Scientist: The target is a thiol peroxidase from Bacillus, with this sequence: MNSVMILGNTVELIGDKVTVGQQAPFFELVTKDLIKVNLNYYKNSIKLISVIPSINIDVCAKQTCYFNQHTSNLKNVNLITISTDLPFAQKSWCTLNNLDELVMLSDYRNLSFGQAYGVILKKIHVLTRSIFVIDSNDKVVYVEYVNELTKHPNYEAALQAVNSAR

The starting minibinder is: NKEEEEKSKELAALFKKVMEKNPSEEAIKKAQEVQNEASKKSGKKLKFDDLTLEELIKIFKKLIQ

A model of the two together, with the target as the first chain:
Amino acid sequence: MNSVMILGNTVELIGDKVTVGQQAPFFELVTKDLIKVNLNYYKNSIKLISVIPSINIDVCAKQTCYFNQHTSNLKNVNLITISTDLPFAQKSWCTLNNLDELVMLSDYRNLSFGQAYGVILKKIHVLTRSIFVIDSNDKVVYVEYVNELTKHPNYEAALQAVNSAR
Amino acid sequence: NKEEEEKSKELAALFKKVMEKNPSEEAIKKAQEVQNEASKKSGKKLKFDDLTLEELIKIFKKLIQ
């Protein structure tokens, strides 16, 4: 059983835990413009998947901006930010922050990404803070389930994995 | 069912608001009182996973006050 701490409470995570070395689980998500995209759309690229509980939470916004700043000039790297926020809410946030080119995908419909990557907060049905790096052959090369939801992920380790991935 | 889905959606929205607001010490104490009352009724200290959606909604509403 996998779990996370939230303000002193242990909360169970629902779904299939992902480990380094496995093939990346398939996902299908919705863009800010209500277009379906899946894992195959990003094939042959390095994928930095940044999972957040909600874009309107300060730590989540900072996580999103930090990864965007540190990957936007990298060739063949796709930053993919995922939450259960409605696509409209994601679009509004991106427009207000002048980040319309940011890839932000929504798992709002049925939590299929959440189930496939084991990031669903039980009963709450929001995604826990987590980071995945998937190489150009769709192999998982970095996994972080952040132990305390309110804390930042390990940015250095995640970016090192991105820079080392092939 | 619809009623459980609506409570689940309400809980998700409240959770996001709690995390946005960074609850005060007073709000945390009031939320703890709700959890303690539920624990008294059950006869044991209830963990997060033991609480009903209604109880969690009540607790989270206290956290955002």
């Amino acid at each position: 059983m996998n779990s996370v701490m939230i303000l002193g409470n242990t909360v169970e995570l629902i779904g299939d835990k992902v480990t380094v070395g496995q093939q990346a689980p398939f996902f299908e998500l919705v863009t800010k413009d209500l277009i379906k995209v899946n894992l195959n759309y990003y094939k042959n690229s390095i994928k930095l998947i940044s999972v957040i509980p909600s874009i309107n939470i300060d730590v989540c916004a900072k996580q999103t901006c930090y990864f965007n700043q540190h990957t936007s000039n990298l060739k063949n790297v796709n930053l993919i930010t995922i939450s259960t926020d409605l696509p409209f809410a994601q679009k509004s946030w991106c427009t207000l922050n002048n980040l319309d080119e940011l890839v932000m995908l929504s798992d709002y419909r049925n939590l299929s990404f959440g189930q496939a990557y084991g990031v669903i907060l039980k009963k709450i049905h929001v995604l826990t803070r987590s980071i995945f790096v998937i190489d150009s052959n769709d192999k998982v090369v970095y996994v972080e389930y952040v132990n305390e939801l309110t804390k930042h992920p390990n940015y250095e380790a995640a970016l090192q994995a991105v820079n080392s991935a092939r | 069912n619809k009623e459980e889905e609506e409570k689940s959606k309400e809980l998700a929205a409240l959770f996001k608001k709690v995390m946005e607001k960074n609850p005060s010490e007073e709000a945390i104490k009031k939320a703890q009182e709700v959890q303690n009352e539920a624990s008294k009724k059950s006869g044991k200290k209830l963990k997060f996973d033991d609480l009903t959606l209604e109880e969690l909604i009540k607790i989270f509403k206290k956290l955002i006050q």

Colleague: Every structure we discuss, and every gain, loss or lack of change, is a computational estimate rather than a measurement.

Scientist: In the binder's first helix, K16 lies against the target's S54 and V126 and forms a salt bridge with its D85. How does binding shift, if at all, with K16M?

Colleague: It is predicted to shift downward, so the starting design remains our reference, the best so far. Methionine still meets S54 and V126 but cannot pair with D85, which suggests that the charge matters.

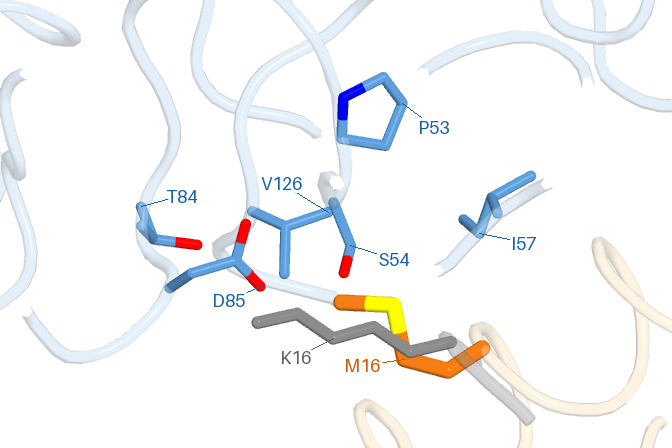
K16M near target S54, D85 and V126, with the old side chain gray, the new one orange and target residues blue. In every panel, a dashed line is a polar contact in that particular model; the discussion ignores those that don't recur across predictions.

Scientist: Next door, F15 nestles among the target's I6, L121, I124, V126 and L149. True or false: F15W would cost the binder some binding.

Colleague: True, much of the predicted binding is lost, and the mutation is dropped. The mutant has no reliable bound structure. Tryptophan's double ring may be too large for this hydrophobic pocket.

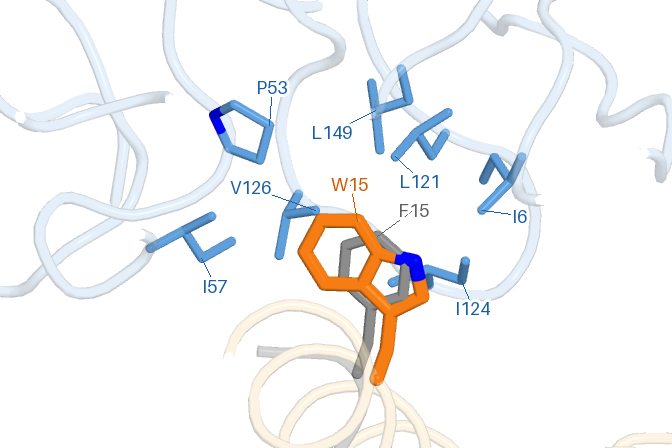
F15W among target I6, L121, I124, V126 and L149.

Scientist: I28, in the binder's second helix, makes no lasting contact with the target. Does I28K sacrifice binding strength?

Colleague: No, predicted strength improves, and this mutant becomes the reference. Lysine makes no lasting contact either. The binder's F48 picks up packing against target N9, but the contacts don't reveal why.

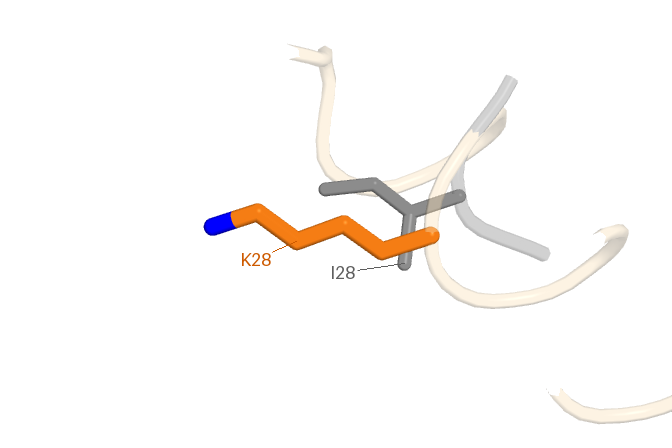
I28K, with no target residue near enough to be drawn.

Scientist: K47, in the binder's loop, also lacks a consistent partner on the target. If K47E were the only difference from the reference, would binding remain the same?

Colleague: No, it is expected to increase, so we keep E47 alongside K28. Glutamate hydrogen-bonds to the backbone of target T10. Nearby, binder D49 gains contact with target V11, while binder F48 loses target I124. The new bond or the removal of a positive charge could be responsible.

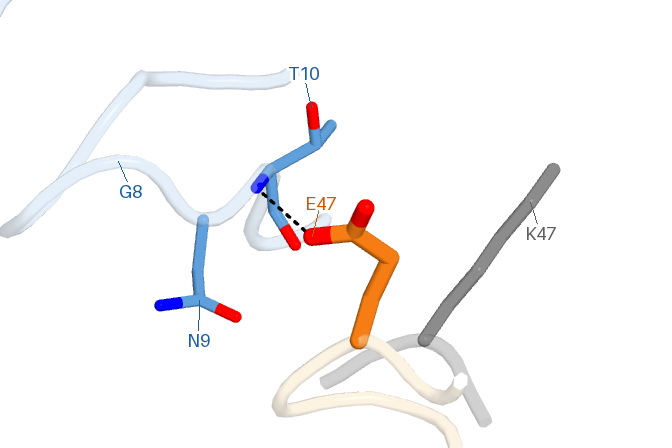
K47E beside target G8, N9 and T10.

Scientist: Further along that loop, D50 only grazes the target's K123. Which way does binding go with D50P?

Colleague: Steeply downward in the prediction, with no dependable placement on the target, so D50 stays. Both its neighbours, D49 and L51, use their backbones to hydrogen-bond to target K123. Proline restricts the backbone and lacks an amide hydrogen, so it may disrupt that arrangement.

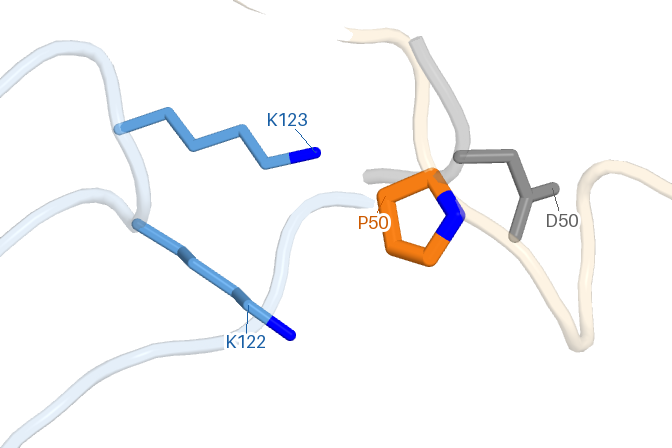
D50P laid onto the earlier design's pose, near target K122 and K123.

Scientist: Take the binder's L51, with that backbone bond to target K123. True or false: L51T would cost some binding.

Colleague: True, the computed loss is large, and we keep leucine. Again no convincing complex emerges. Threonine could make the same backbone bond, so I suspect leucine's side chain helps hold the loop in shape, which a shorter, polar, branched one may not do.

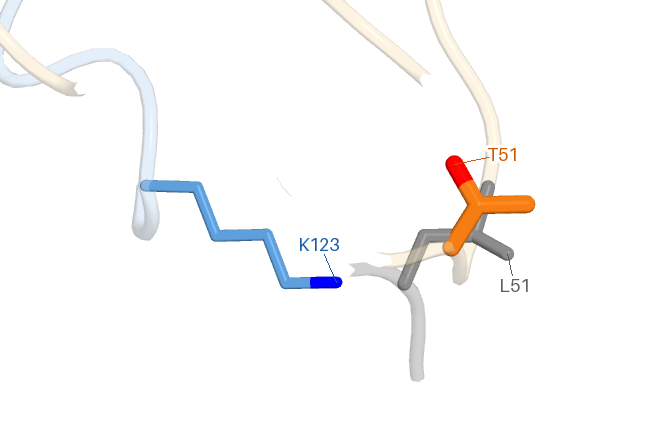
L51T next to target K123.

Scientist: In the same loop, F48 rests on the target's N9 and V11. Does F48N give up binding strength?

Colleague: Yes, a great deal of predicted strength is sacrificed, so F48 stays. Asparagine merely brushes target N9, T10, V11 and K123. The hydrogen bonds from binder Q35 to target N9 and binder E47 to target T10 also disappear. The ring probably anchors the loop on this strand, and a small amide cannot cover the same surface.

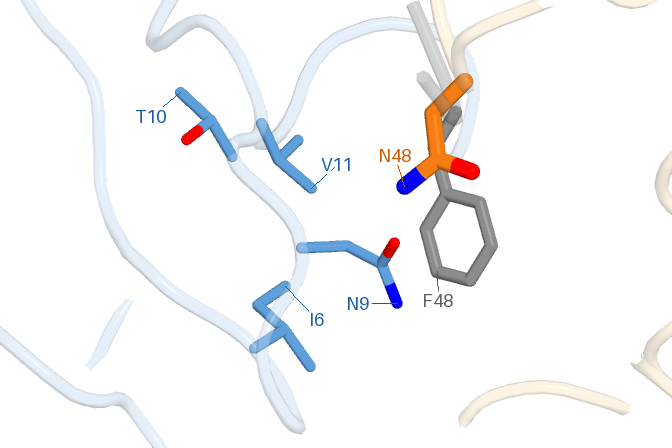
F48N beside target I6, N9, T10 and V11.

Scientist: Back to the binder's E47, hydrogen-bonded to the backbone of target T10. With E47M as the only change, would binding remain the same?

Colleague: Yes, it is predicted to stay about the same, and the reference keeps E47. Methionine gives up the hydrogen bond and leans on target N9 instead, so that bond looks dispensable. Either packing makes up for it, or the earlier gain comes mainly from removing lysine.

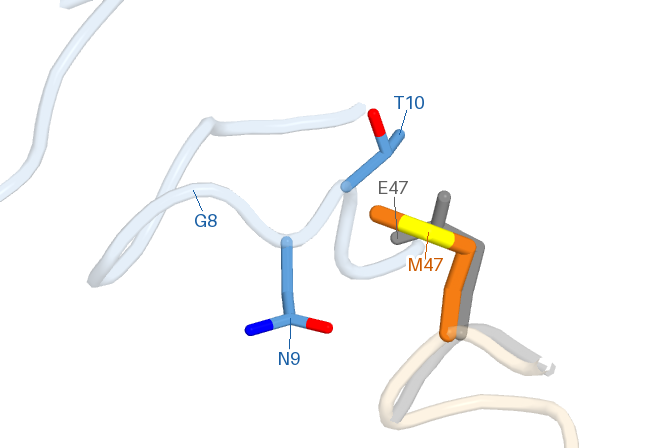
E47M beside target G8, N9 and T10.

Scientist: In the binder's first helix, M19 touches the target's I57. Can you tell me how binding shifts, if at all, with M19F?

Colleague: The prediction shifts upward, and F19 joins K28 and E47 in the reference. Phenylalanine keeps target I57 and also reaches I6, L7, L149 and T150, while binder L63 now meets target L7. The broad ring seems to fill a largely hydrophobic hollow that methionine leaves partly empty.

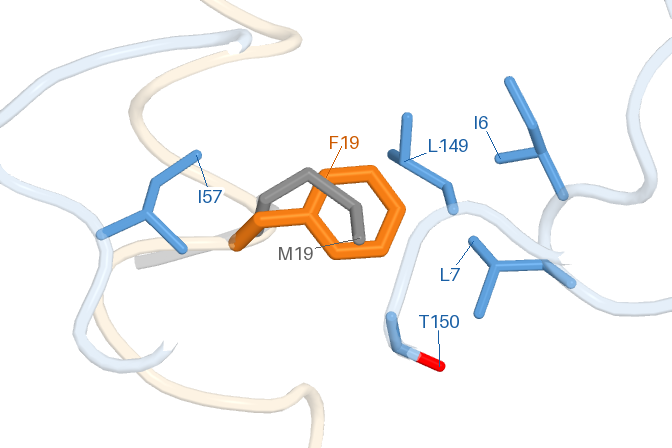
M19F among target I6, L7, I57, L149 and T150.

Scientist: So binder F19 now spans target I6, L7, I57, L149 and T150. True or false: F19I would cost some binding.

Colleague: True, modelled binding falls sharply, and F19 stays. Isoleucine retains I57, L149 and T150 but misses I6 and L7, and binder K16 and E20 lose contacts too. Being hydrophobic is apparently not enough: of the side chains tried here, only the ring bridges the whole hollow.

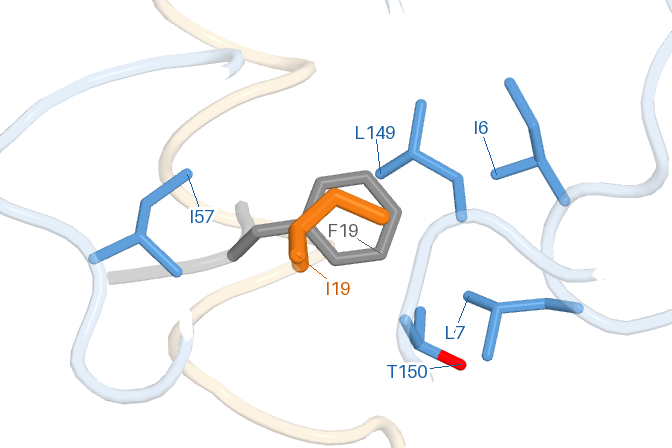
F19I among target I6, L7, I57, L149 and T150.

Scientist: A12, on the same binder helix, just skims the target's I124 and V126. Does A12L sacrifice binding strength?

Colleague: Yes, heavily, according to the prediction, so alanine stays. Leucine still only skims those residues, while binder S8 loses its hydrogen bond to target H125, binder K16 loses one to target T84, and binder F15 leaves target I6. The extra bulk probably nudges the helix out of position.

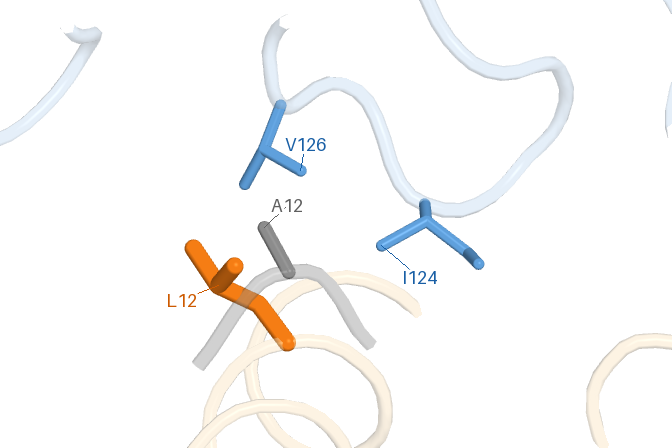
A12L facing target I124 and V126.

Scientist: In the current reference, binder K16 touches target S54 and V126, hydrogen-bonds to T84 and pairs with D85. If K16A were the only difference, would binding be unchanged?

Colleague: No, it is expected to decrease, and we keep lysine. Alanine makes only glancing contact with target S54 and I57. Methionine and alanine both fall short, which points to lysine's charged tip as the useful feature.

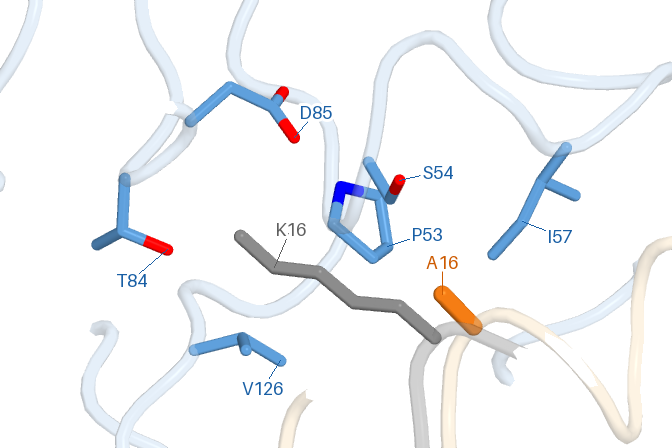
K16A near target S54, I57, T84, D85 and V126.

Scientist: Earlier in that helix, the binder's S8 hydrogen-bonds to target H125. Does binding move with S8D?

Colleague: It doesn't shift appreciably in the prediction, and S8 stays in the reference. Aspartate loses the hydrogen bond and hardly meets H125, so that bond probably contributes little.

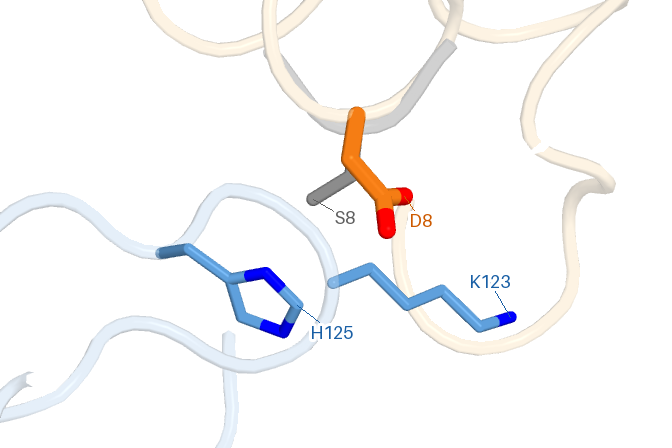
S8D near target K123 and H125.

Scientist: Toward the helix's other end, binder E20 sits against the target's N56. True or false: E20R would cost some binding.

Colleague: True, some predicted binding is lost, so E20 stays. Arginine only brushes target N56, I57 and D58, forming no salt bridge with that aspartate. Binder F15 loses target I6, and binder K16 loses target T84 and V126. A longer, positive side chain one turn from K16 may unsettle this stretch.

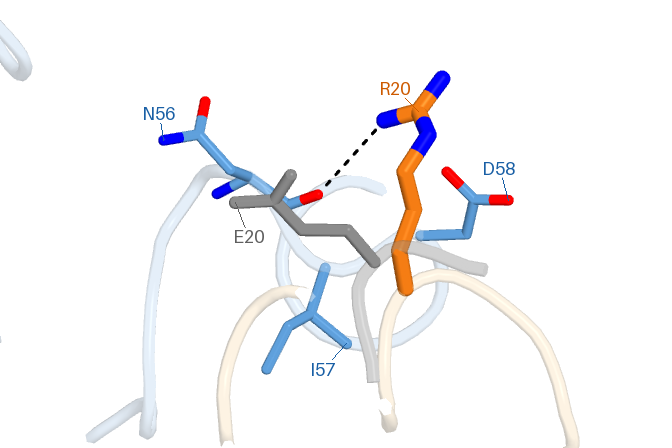
E20R near target N56, I57 and D58.

Scientist: The binder's K28 now lies just within reach of target L7. Does K28E sacrifice binding strength?

Colleague: Yes, computed strength drops, and K28 stays. Glutamate makes the same faint contact, so the contacts offer no explanation. Lysine outranks both isoleucine and glutamate, perhaps through longer-range electrostatics or an effect on the binder's own fold.

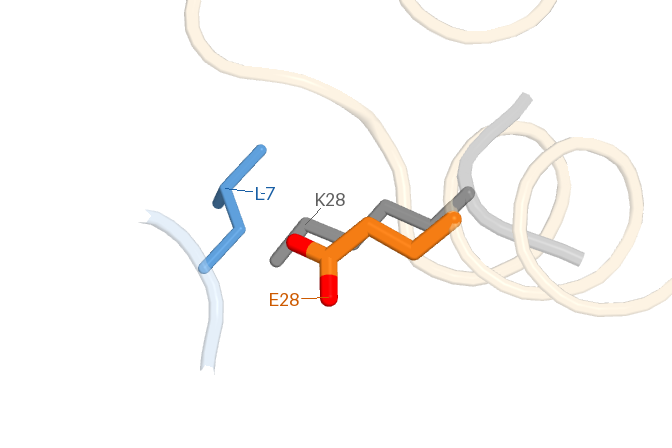
K28E near target L7.

Scientist: In the binder's third helix, L63 presses against target L7. Would binding remain the same with L63V alone?

Colleague: No, the predicted decrease is large, so leucine stays. Valine scarcely reaches L7. Binder P23 and F60 meet it instead, and the interface rearranges, with binder K16 losing target T84 and V126. Leucine's length seems important, and valine is also less suited to a helix.

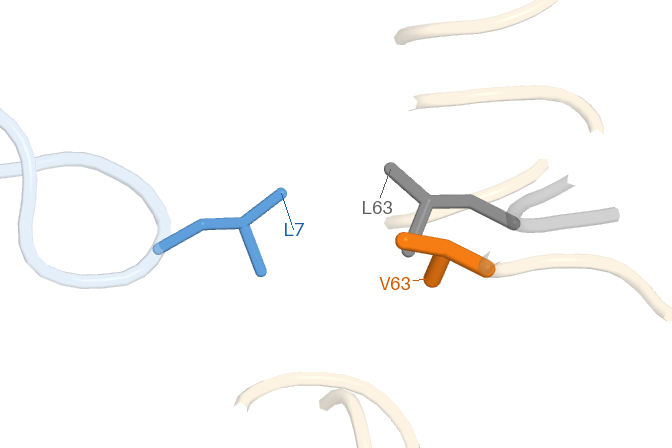
L63V beside target L7.

Scientist: Q35, in the binder's second helix, hydrogen-bonds to the target's N9. How does binding respond, if at all, to Q35L?

Colleague: It shifts far downward in the prediction, and glutamine stays. Leucine cannot make that bond and has little contact with N9. The bonds from binder E47 to target T10 and from binder F48's backbone to target N9 vanish as well. Glutamine probably supports a polar network that holds the loop against the strand.

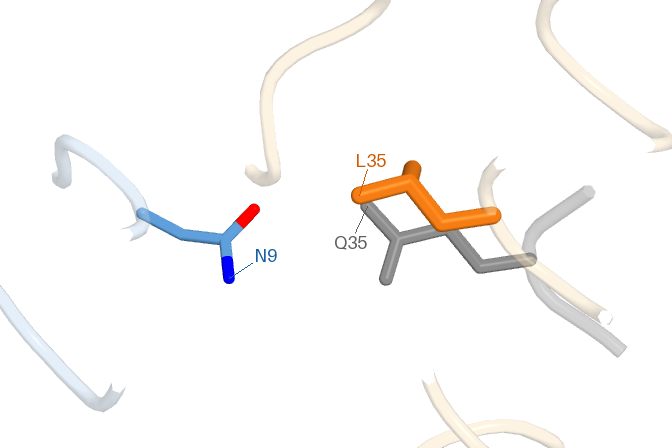
Q35L beside target N9.

Scientist: Which design comes out best overall?

Colleague: The one carrying I28K, K47E and M19F. It is predicted to bind far better than the start, with a confidently modelled interface. Its sequence is: NKEEEEKSKELAALFKKVFEKNPSEEAKKKAQEVQNEASKKSGKKLEFDDLTLEELIKIFKKLIQ

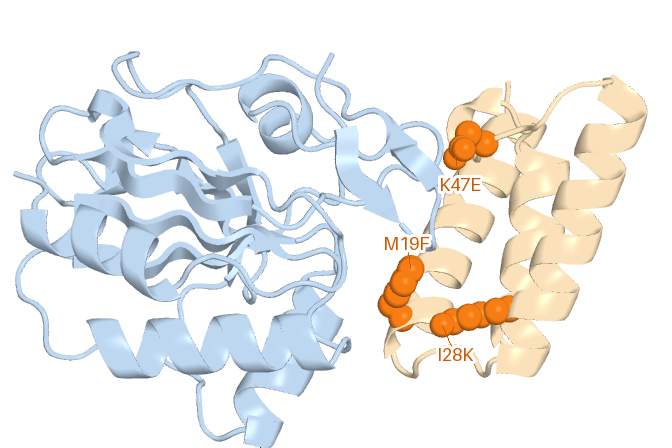
The whole final complex, with the target pale blue, the binder pale orange and the side chains that differ from the start as orange spheres.

Scientist: What does this target want from a binder?

Colleague: The predictions favor a first helix with phenylalanine at 15 and 19, covering the hydrophobic surface formed by target I6, L7, I57, L121, I124, V126 and L149. Binder position 12 does better small, and 16 as a lysine reaching target T84 and D85. Leucine at 63 adds cover on target L7.

Along the target's N9 to V11 strand, they favor glutamine at binder position 35 and phenylalanine at 48, followed by a loop that keeps D50 and L51 and offers backbone bonds to target K123. Lysine is preferred at 28, for unclear reasons. There is more freedom at 8, which accepts serine or aspartate, and at 47, which accepts glutamate or methionine.

On these predictions, avoid extra bulk at 12 or 15, shorter branched side chains at 19, 51 or 63, a small polar residue at 48, and proline at 50. Also avoid removing the charge at 16 or the amide at 35, reversing the charge at 20 or 28, and putting lysine at 47.